Side-chain recognition between a nanobody and a MerR family regulator

The target was a MerR family transcriptional regulator from Actinomycetes, possibly a single domain of it.

Target sequence: MTVLPFDLHHDLITVAQAAELAGVTDDVIRQWKRRGHLEPAGTDDDGRPMFTGIAVLRAEAKTRKGARRYPTPAPTERDHLTNSA

Starting nanobody, numbered sequentially along the chain: QVQLVESGGGLVQPGGSLRLSCVASGFTGSTYAMNWFRQAPGKEREFVAGVQLSDGSKYYADSVKGRFTVSRDDAKNTVYLQMNSLKPEDTGVYYCKRFDEERRVFLWGQGTQVTVSS

Predicted starting complex, target first:
């Protein structure tokens, strides 16, 4: 059993952690933010956005409707991710 | 036994400053983060600021960035929250939270009251 290193509802996680949680690339997380599917909850010292895990999972659920990619890493090609909403 | 104790809260005027401390005791091994939250009456706890103890990375809620600073003293097992330019909306009970890796649970402190009022 893998122990979660963060509290899904309260803690903030990075883009990289969000990507791992949702099974997508960092780029997809940034696109979810840009398109308004994922609202950041904070910012690190370098100005990078931070999110709650629950917000990431909700964004993943919203965009997963037309595609399933577990346990596969998110594709690097844009056509699949752009049209999966 | 593991314990988190917050201190340093109080009553301050808008524009004032406070420094909160979160002292951890009884923890062993590494941790993933020590995070500050706050809760105003009738509202949910909200994230304020945190530090990843493994690499020192810090992160802040947008409402406090630029005004609050997290720091730490590993020799004392203490994380601090320096709160500057305080506003009435910063009023609430401030909690620290840490993952206890041995027990695989998140632990919350009992909280310290911060009141920002004229």
């Amino acid at each position: 059993m893998t122990v979660l290193p963060f509290d899904l509802h309260h803690d903030l996680i990075t883009v990289a952690q969000a990507a791992e949680l949702a099974g997508v690339t960092d780029d997809v997380i940034r696109q979810w933010k840009r398109r308004g599917h994922l609202e950041p909850a904070g910012t690190d010292d370098d100005g990078r956005p931070m999110f709650t895990g629950i917000a990431v999972l909700r964004a993943e659920a919203k965009t997963r409707k037309g595609a399933r990619r577990y346990p596969t890493p998110a594709p690097t090609e844009r056509d699949h991710l752009t049209n999966s909403a | 036994q593991v314990q988190l104790v917050e201190s340093g809260g109080g009553l301050v005027q808008p524009g004032g400053s406070l420094r909160l401390s979160c002292v951890a005791s009884g923890f062993t091994g590494s941790t993933y983060a020590m995070n500050w939250f706050r809760q105003a009456p009738g509202k949910e706890r909200e994230f304020v600021a945190g530090v990843q103890l493994s690499d020192g990375s810090k992160y802040y809620a947008d409402s406090v960035k630029g005004r609050f600073t997290v720091s730490r003293d590993d020799a004392k097992n203490t994380v601090y929250l320096q709160m500057n330019s305080l506003k009435p909306e910063d009023t609430g009970v401030y909690y620290c939270k840490r993952f206890d890796e041995e027990r695989r649970v998140f632990l919350w402190g009992q909280g310290t009251q911060v009141t920002v009022s004229s």

All structures and changes in binding described here came from computation, not experiment.

In the first step, the binder with serine in place of Thr28 and glutamine in place of Ala33 was predicted to bind more avidly than the starting design. Both swaps lay in CDR1. Position 28 made no lasting contact either way, but Gln33 formed a hydrogen bond to the backbone of target Leu12, something alanine's methyl group could not do. Binder Lys97 also settled against target Asp7. The new bond was a plausible cause, although neither swap was tested alone. This design became the current lead.

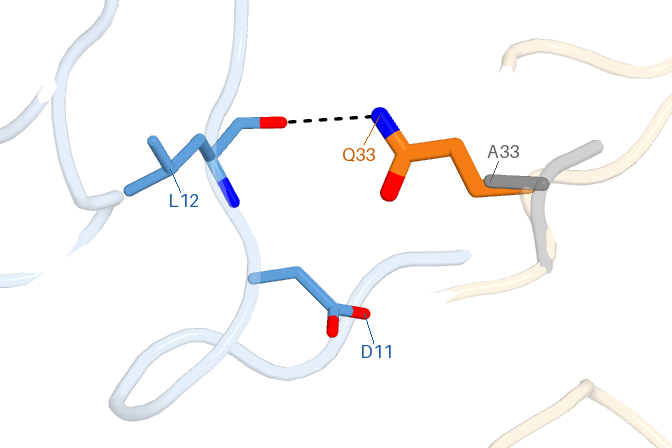
Glutamine in place of Ala33 near target Asp11 and Leu12, with the old binder laid onto the new pose, the old side chain gray, the new one orange and target residues blue. The close-ups each come from a single predicted structure, whose polar contacts are dashed; the text counts only contacts that most of the models share.

With arginine in place of Val105, in CDR3, predicted binding was about unchanged. Neither side chain engaged the target steadily, so the added charge apparently found no partner. Binder Lys97 stopped packing against target Asp7 at no evident cost. The current lead stayed.

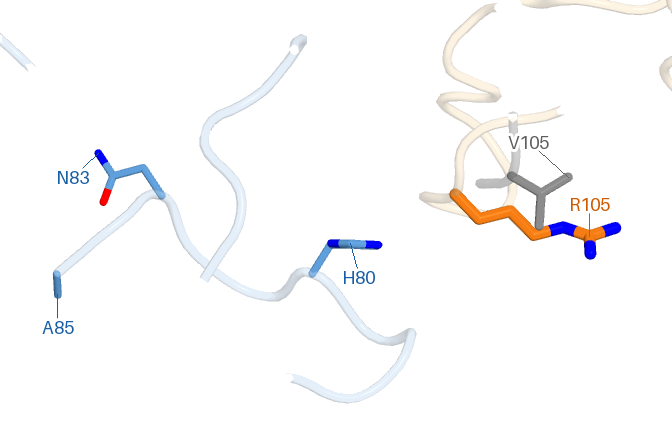
Arginine in place of Val105, with target His80, Asn83 and Ala85.

For isoleucine in place of both Thr31 and Tyr32, together with tyrosine in place of Lys97, the computed verdict was weaker binding. Position 31 remained out of contact, and Ile32 only grazed target Pro5, where the tyrosine ring had rested. In CDR3, Tyr97 hydrogen-bonded to target Asp7 and lay against it and His10, but the lysine's salt bridges to Asp7 and Asp11 were gone. Contacts gained elsewhere did not compensate. Lost charge pairing and poorer packing may both have contributed, and the swaps were dropped.

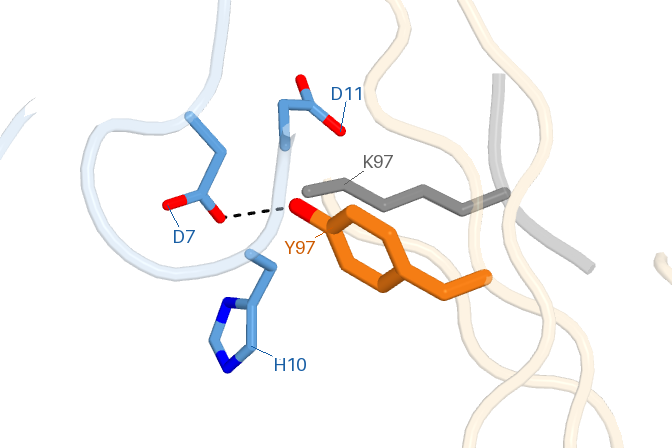
Tyrosine in place of Lys97, with target Asp7, His10 and Asp11.

Once phenylalanine was put in place of Tyr59 and isoleucine in place of Val105, the modelled binder was neither clearly tighter nor weaker. Phe59, in CDR2, kept the tyrosine's packing against target Asp44 and Met50 and added Leu12, while position 105 remained unengaged. The tyrosine hydroxyl therefore seemed dispensable. The current lead was retained.

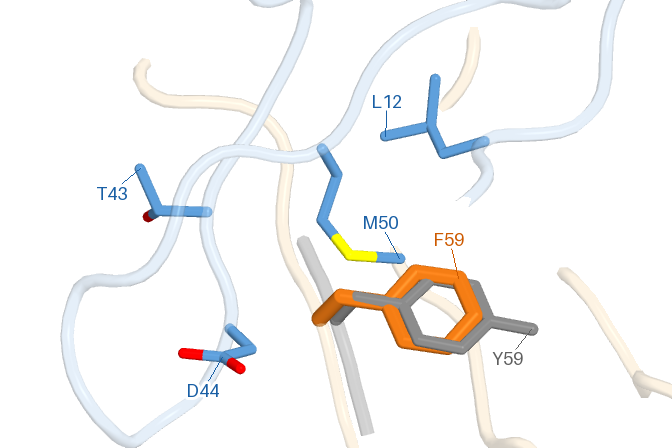
Phenylalanine in place of Tyr59, with target Leu12, Thr43, Asp44 and Met50.

The binder with leucine in place of Thr31 and serine in place of Tyr59 was expected to bind less avidly than the current lead. Leu31 merely brushed target Leu4. Ser59 made only glancing contact with target Thr43, Asp44 and Met50, and binder Gln33 lost its bond to target Leu12. Removing the ring probably left this surface poorly covered, though the leucine could not be excluded as a cause. Neither swap was kept.

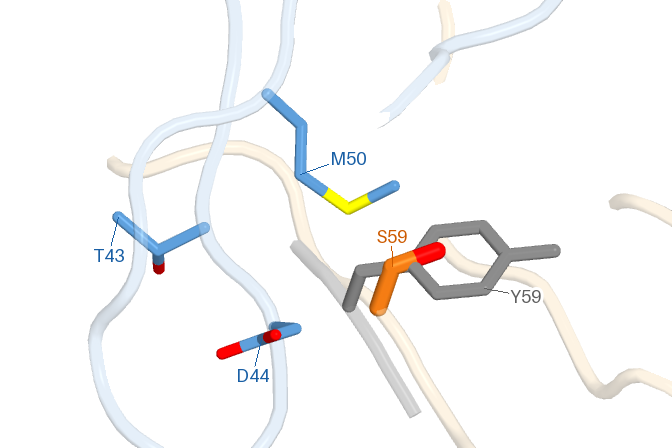
Serine in place of Tyr59, with target Thr43, Asp44 and Met50.

With serine in place of Tyr59, glutamine in place of Val105 and threonine in place of Phe106, predicted binding suffered greatly. The complex could not be modelled with confidence, so no new contacts could be read. Two rings had been removed at once, including that of Phe106 in CDR3, which had covered target Pro5, Phe6 and Asp7. Small polar side chains were presumably poor substitutes, and the design was set aside.

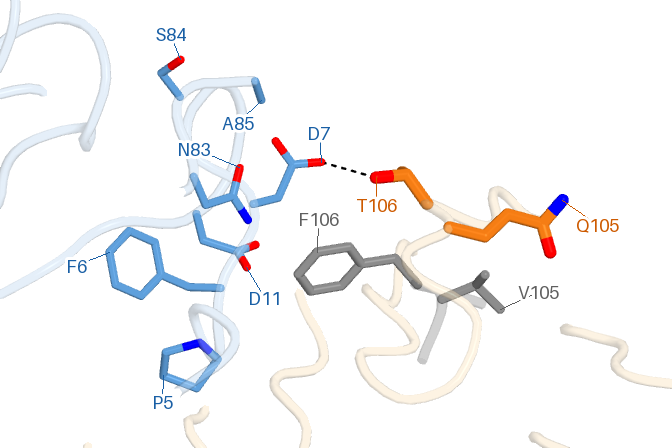
Threonine in place of Phe106 and glutamine in place of Val105, with target residues including Pro5, Phe6 and Asp7.

For leucine in place of Tyr32 and lysine in place of Phe106, the prediction was much weaker binding. Leu32 still packed against target Pro5. Lys106 lay against target Asp7 and formed a salt bridge with it, but gave up the phenylalanine's contact with Pro5 and Phe6. An extra ion pair apparently could not repay the loss of two aromatic rings. The current lead stood.

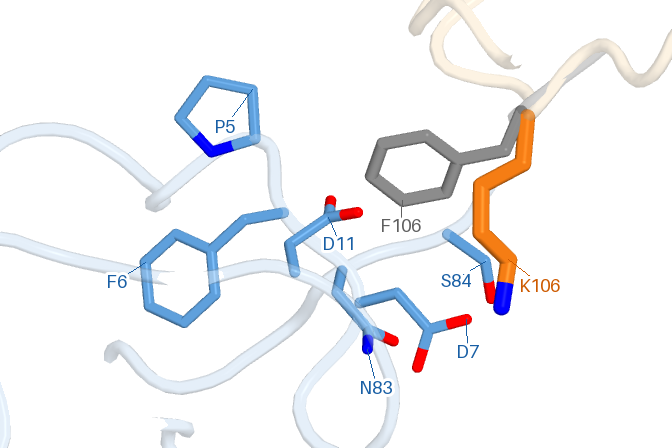
Lysine in place of Phe106, with target residues including Pro5, Phe6 and Asp7.

Once histidine was introduced in place of Tyr59, the binder's computed affinity stayed about the same. Like phenylalanine, histidine packed against target Leu12, Asp44 and Met50. Set beside the serine variants, this suggested that the site needed a flat ring and cared little about its polarity. Tyrosine remained in the current lead.

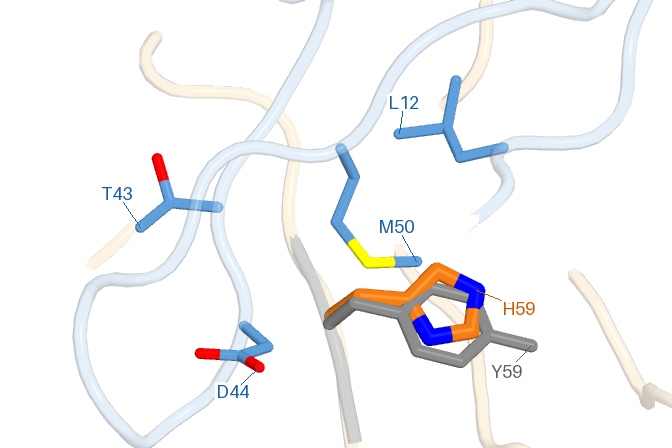
Histidine in place of Tyr59, with target Leu12, Thr43, Asp44 and Met50.

The binder with glutamine in place of Asn35 was predicted to bind far less avidly. Asn35, in CDR1, had hydrogen-bonded to target Asp11, whereas the variant yielded no reliable arrangement of the complex. Glutamine offers the same amide on a chain one methylene longer, so the site probably had little tolerance for extra length. Asparagine was kept.

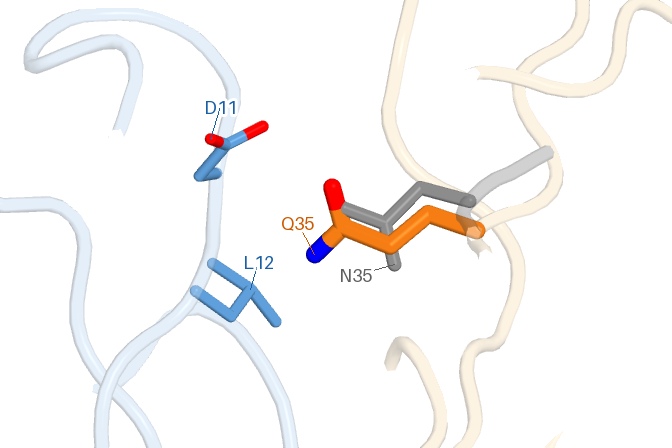
Glutamine in place of Asn35, with target Asp11 and Leu12.

With phenylalanine in place of Tyr32, predicted binding improved. The tyrosine had packed only against target Pro5, while the phenylalanine also reached Phe6, Ile13 and Gln17. The pose shifted, bringing binder Phe99 and Phe106 against target Ala74 and adding a backbone hydrogen bond between binder Phe106 and target Pro75. Without its hydroxyl, the ring could probably settle further into a largely nonpolar patch. This became the current lead.

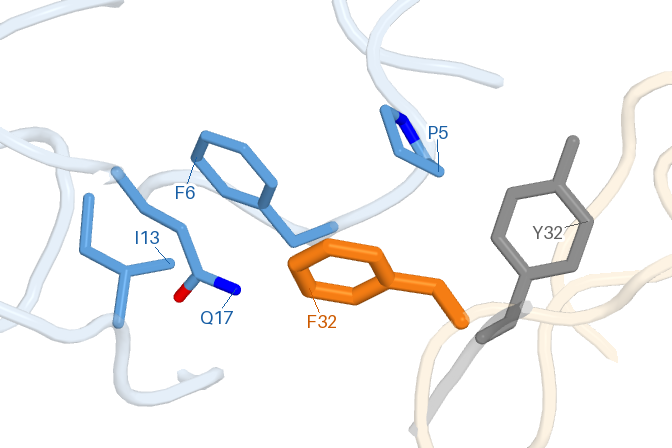
Phenylalanine in place of Tyr32, with target Pro5, Phe6, Ile13 and Gln17 and the old binder laid onto the new pose.

For glutamate in place of Arg104, in CDR3, the computed verdict was far weaker binding. Both side chains packed against target Val3, but the pose moved and the recently gained contacts with target Ala74 and Pro75 disappeared. No lost salt bridge accounted for this, so the charge reversal may have acted indirectly. The swap was not adopted.

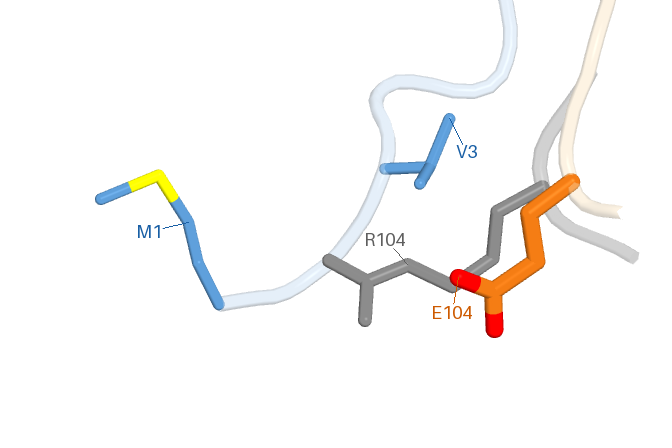
Glutamate in place of Arg104, with target Met1 and Val3.

Once lysine alone was put in place of Phe106, the binder became much weaker by prediction, with no dependable pose. In the current lead, Phe106 had packed against target Pro5, Phe6, Asp7, Ala74 and Thr76, and its backbone had bonded to that of Pro75 and Glu77. A flexible, charged chain presumably could not replace so broad a nonpolar face. Phenylalanine stayed.

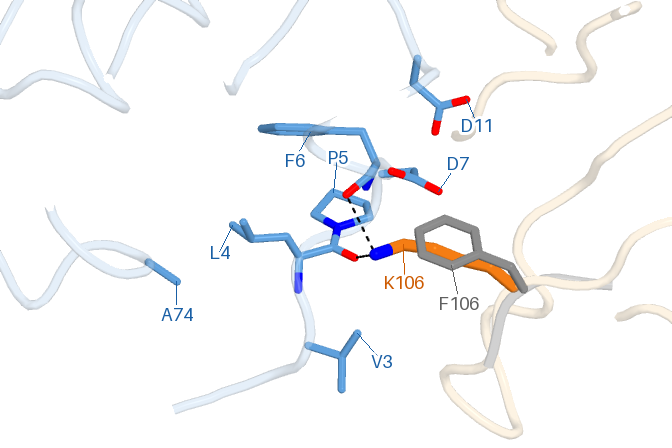
Lysine in place of Phe106, with target residues including Pro5, Phe6, Asp7 and Ala74.

The binder with asparagine in place of Lys97 was expected to bind far less avidly than the current lead. The salt bridges to target Asp7 and Asp11 vanished, and the binder took a different pose in which Asn97 just grazed target Leu57. Along with the earlier tyrosine variant, this implied that a long, positively charged side chain helped hold the binder over the two aspartates. Lysine was retained.

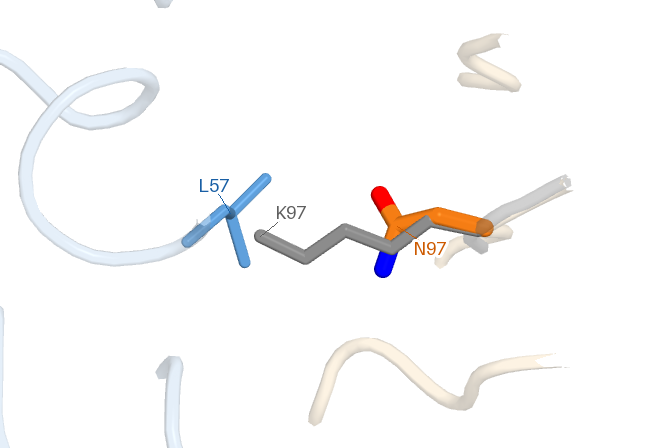
Asparagine in place of Lys97, with target Leu57 and the old binder laid onto the new pose.

With threonine in place of Ser57, in CDR2, modelled binding improved. Serine had made no consistent contact, and threonine touched target Asp44 only lightly. Its extra methyl group may have steadied the neighboring stretch, where the backbones of binder Lys58 and Tyr60 paired with those of target Asp45 and Thr43, but the contacts alone explained little. The variant became the current lead.

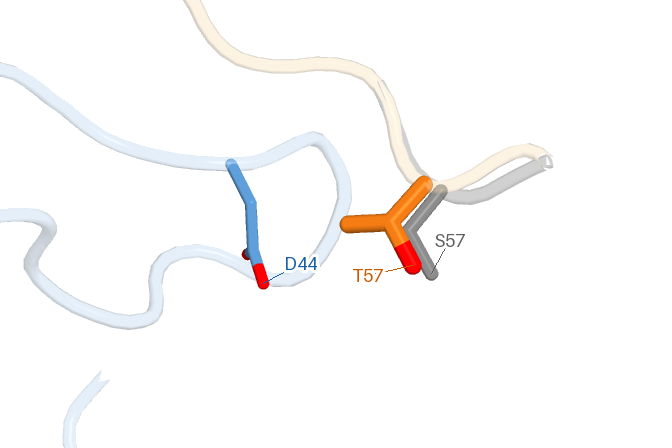
Threonine in place of Ser57, with target Asp44.

For glutamate in place of Arg104, now on this new background, the prediction was much weaker binding. Packing against target Val3 again survived, but this time binder Phe32 lost contact with target Phe6 and Gln17. The cost again seemed to fall elsewhere in the interface, and the current lead was unchanged.

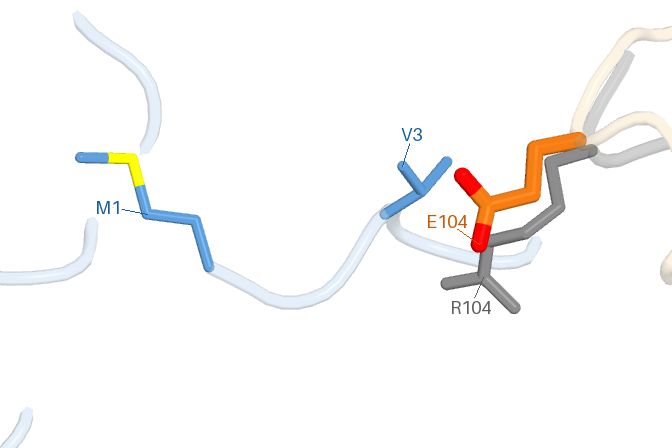
Glutamate in place of Arg104, with target Met1 and Val3.

Once phenylalanine was put in place of Leu53, methionine in place of Phe99 and glutamate in place of Arg104, the binder was predicted to be tighter. Position 53, in CDR2, stayed clear of the target. In CDR3, Met99 packed against target Pro5 alone, where phenylalanine had also touched Val3, and Glu104 kept its contact with Val3. The pose shifted, and binder Lys97 regained its packing against target Asp7. Since the glutamate had twice been unfavorable alone, its effect evidently depended on its companions. Flexible methionine may have let the loop readjust, but no single swap could be credited. All three entered the current lead.

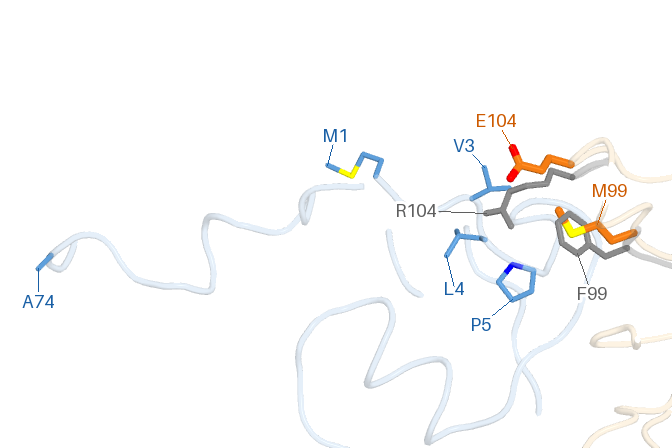
Methionine in place of Phe99 and glutamate in place of Arg104, with target residues including Val3, Leu4 and Pro5.

The binder with leucine in place of Phe32 was predicted to bind far less avidly. Leucine still packed against target Pro5 and Phe6 but no longer reached Gln17. Nonpolar character alone thus seemed insufficient, and the ring's length and flat face probably mattered. Phe32 was kept.

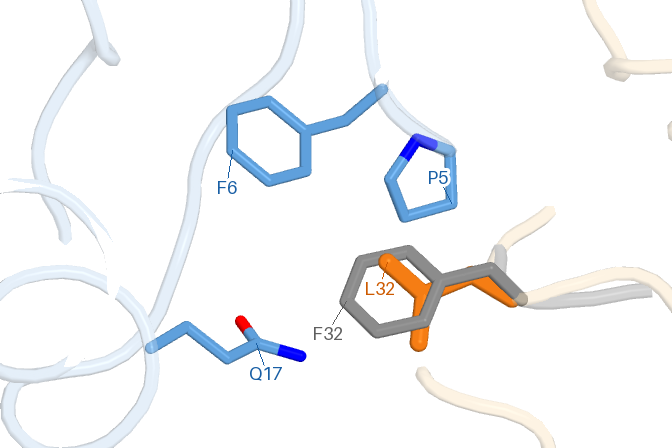
Leucine in place of Phe32, with target Pro5, Phe6 and Gln17 and the old binder laid onto the new pose.

With tyrosine in place of Phe106, computed binding suffered severely. Tyrosine hydrogen-bonded to the backbone of target Phe6 and Asp7 and still packed against both, but it lost Pro5. Accommodating the hydroxyl may have drawn the ring off the proline, a loss that the new bonds did not offset. The swap was discarded.

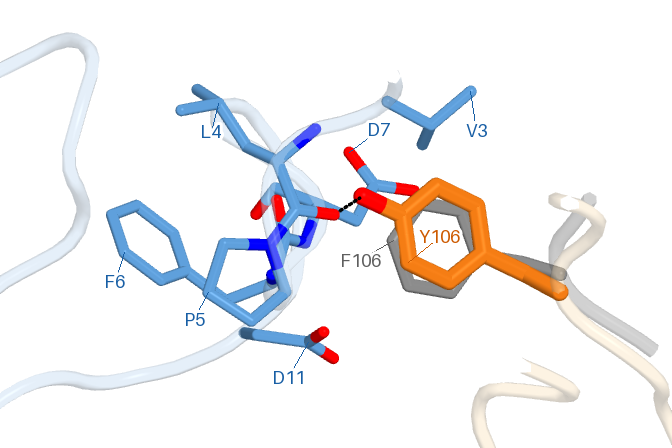
Tyrosine in place of Phe106, with target residues including Pro5, Phe6 and Asp7.

The best design overall carried Ser28, Phe32, Gln33, Phe53, Thr57, Met99 and Glu104. It was predicted to bind far better than the starting nanobody, through a confidently modelled interface.

Final sequence: QVQLVESGGGLVQPGGSLRLSCVASGFSGSTFQMNWFRQAPGKEREFVAGVQFSDGTKYYADSVKGRFTVSRDDAKNTVYLQMNSLKPEDTGVYYCKRMDEEREVFLWGQGTQVTVSS

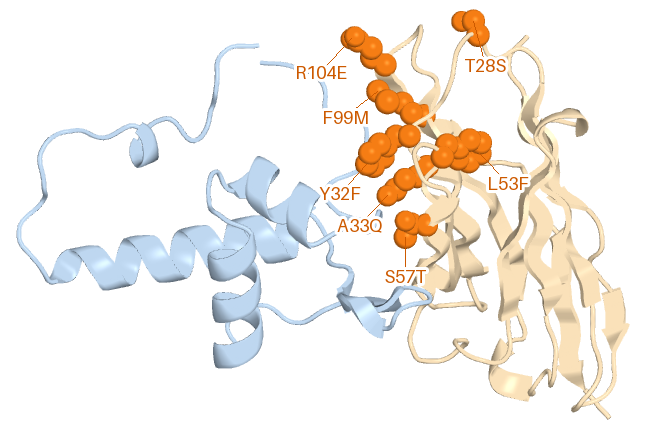
The whole final complex, with the target pale blue, the binder pale orange and side chains that differ from the start as orange spheres.

Taken together, the predictions favored nonpolar cover for the target's Pro5 and Phe6, supplied by phenylalanine at binder positions 32 and 106, with Met99 alongside. At the target's Asp7 and Asp11 they favored the positive charge of binder Lys97, with the short amide of Asn35 also bonding to Asp11. Binder position 59 was best served by a ring over target Asp44 and Met50, whether tyrosine, phenylalanine or histidine. Threonine was preferred at 57, and Gln33, which bonded to the backbone of target Leu12, belonged to a favorable pair of swaps. The binder's framework residues Phe37, Phe47, Tyr60, Asp62 and Lys65, along with Gln52 and Lys58, also made contacts but were never varied.

The predictions disfavored a hydroxyl on the ring at binder position 32 or 106, a nonaromatic side chain at either, a longer amide at 35, a neutral residue at 97 and probably serine at 59. Glutamate at 104 fared well only alongside the swaps at 53 and 99, while position 105 appeared to matter little. Above all, they favored keeping close aromatic packing on the target's N-terminal loop over trading it for additional polar bonds.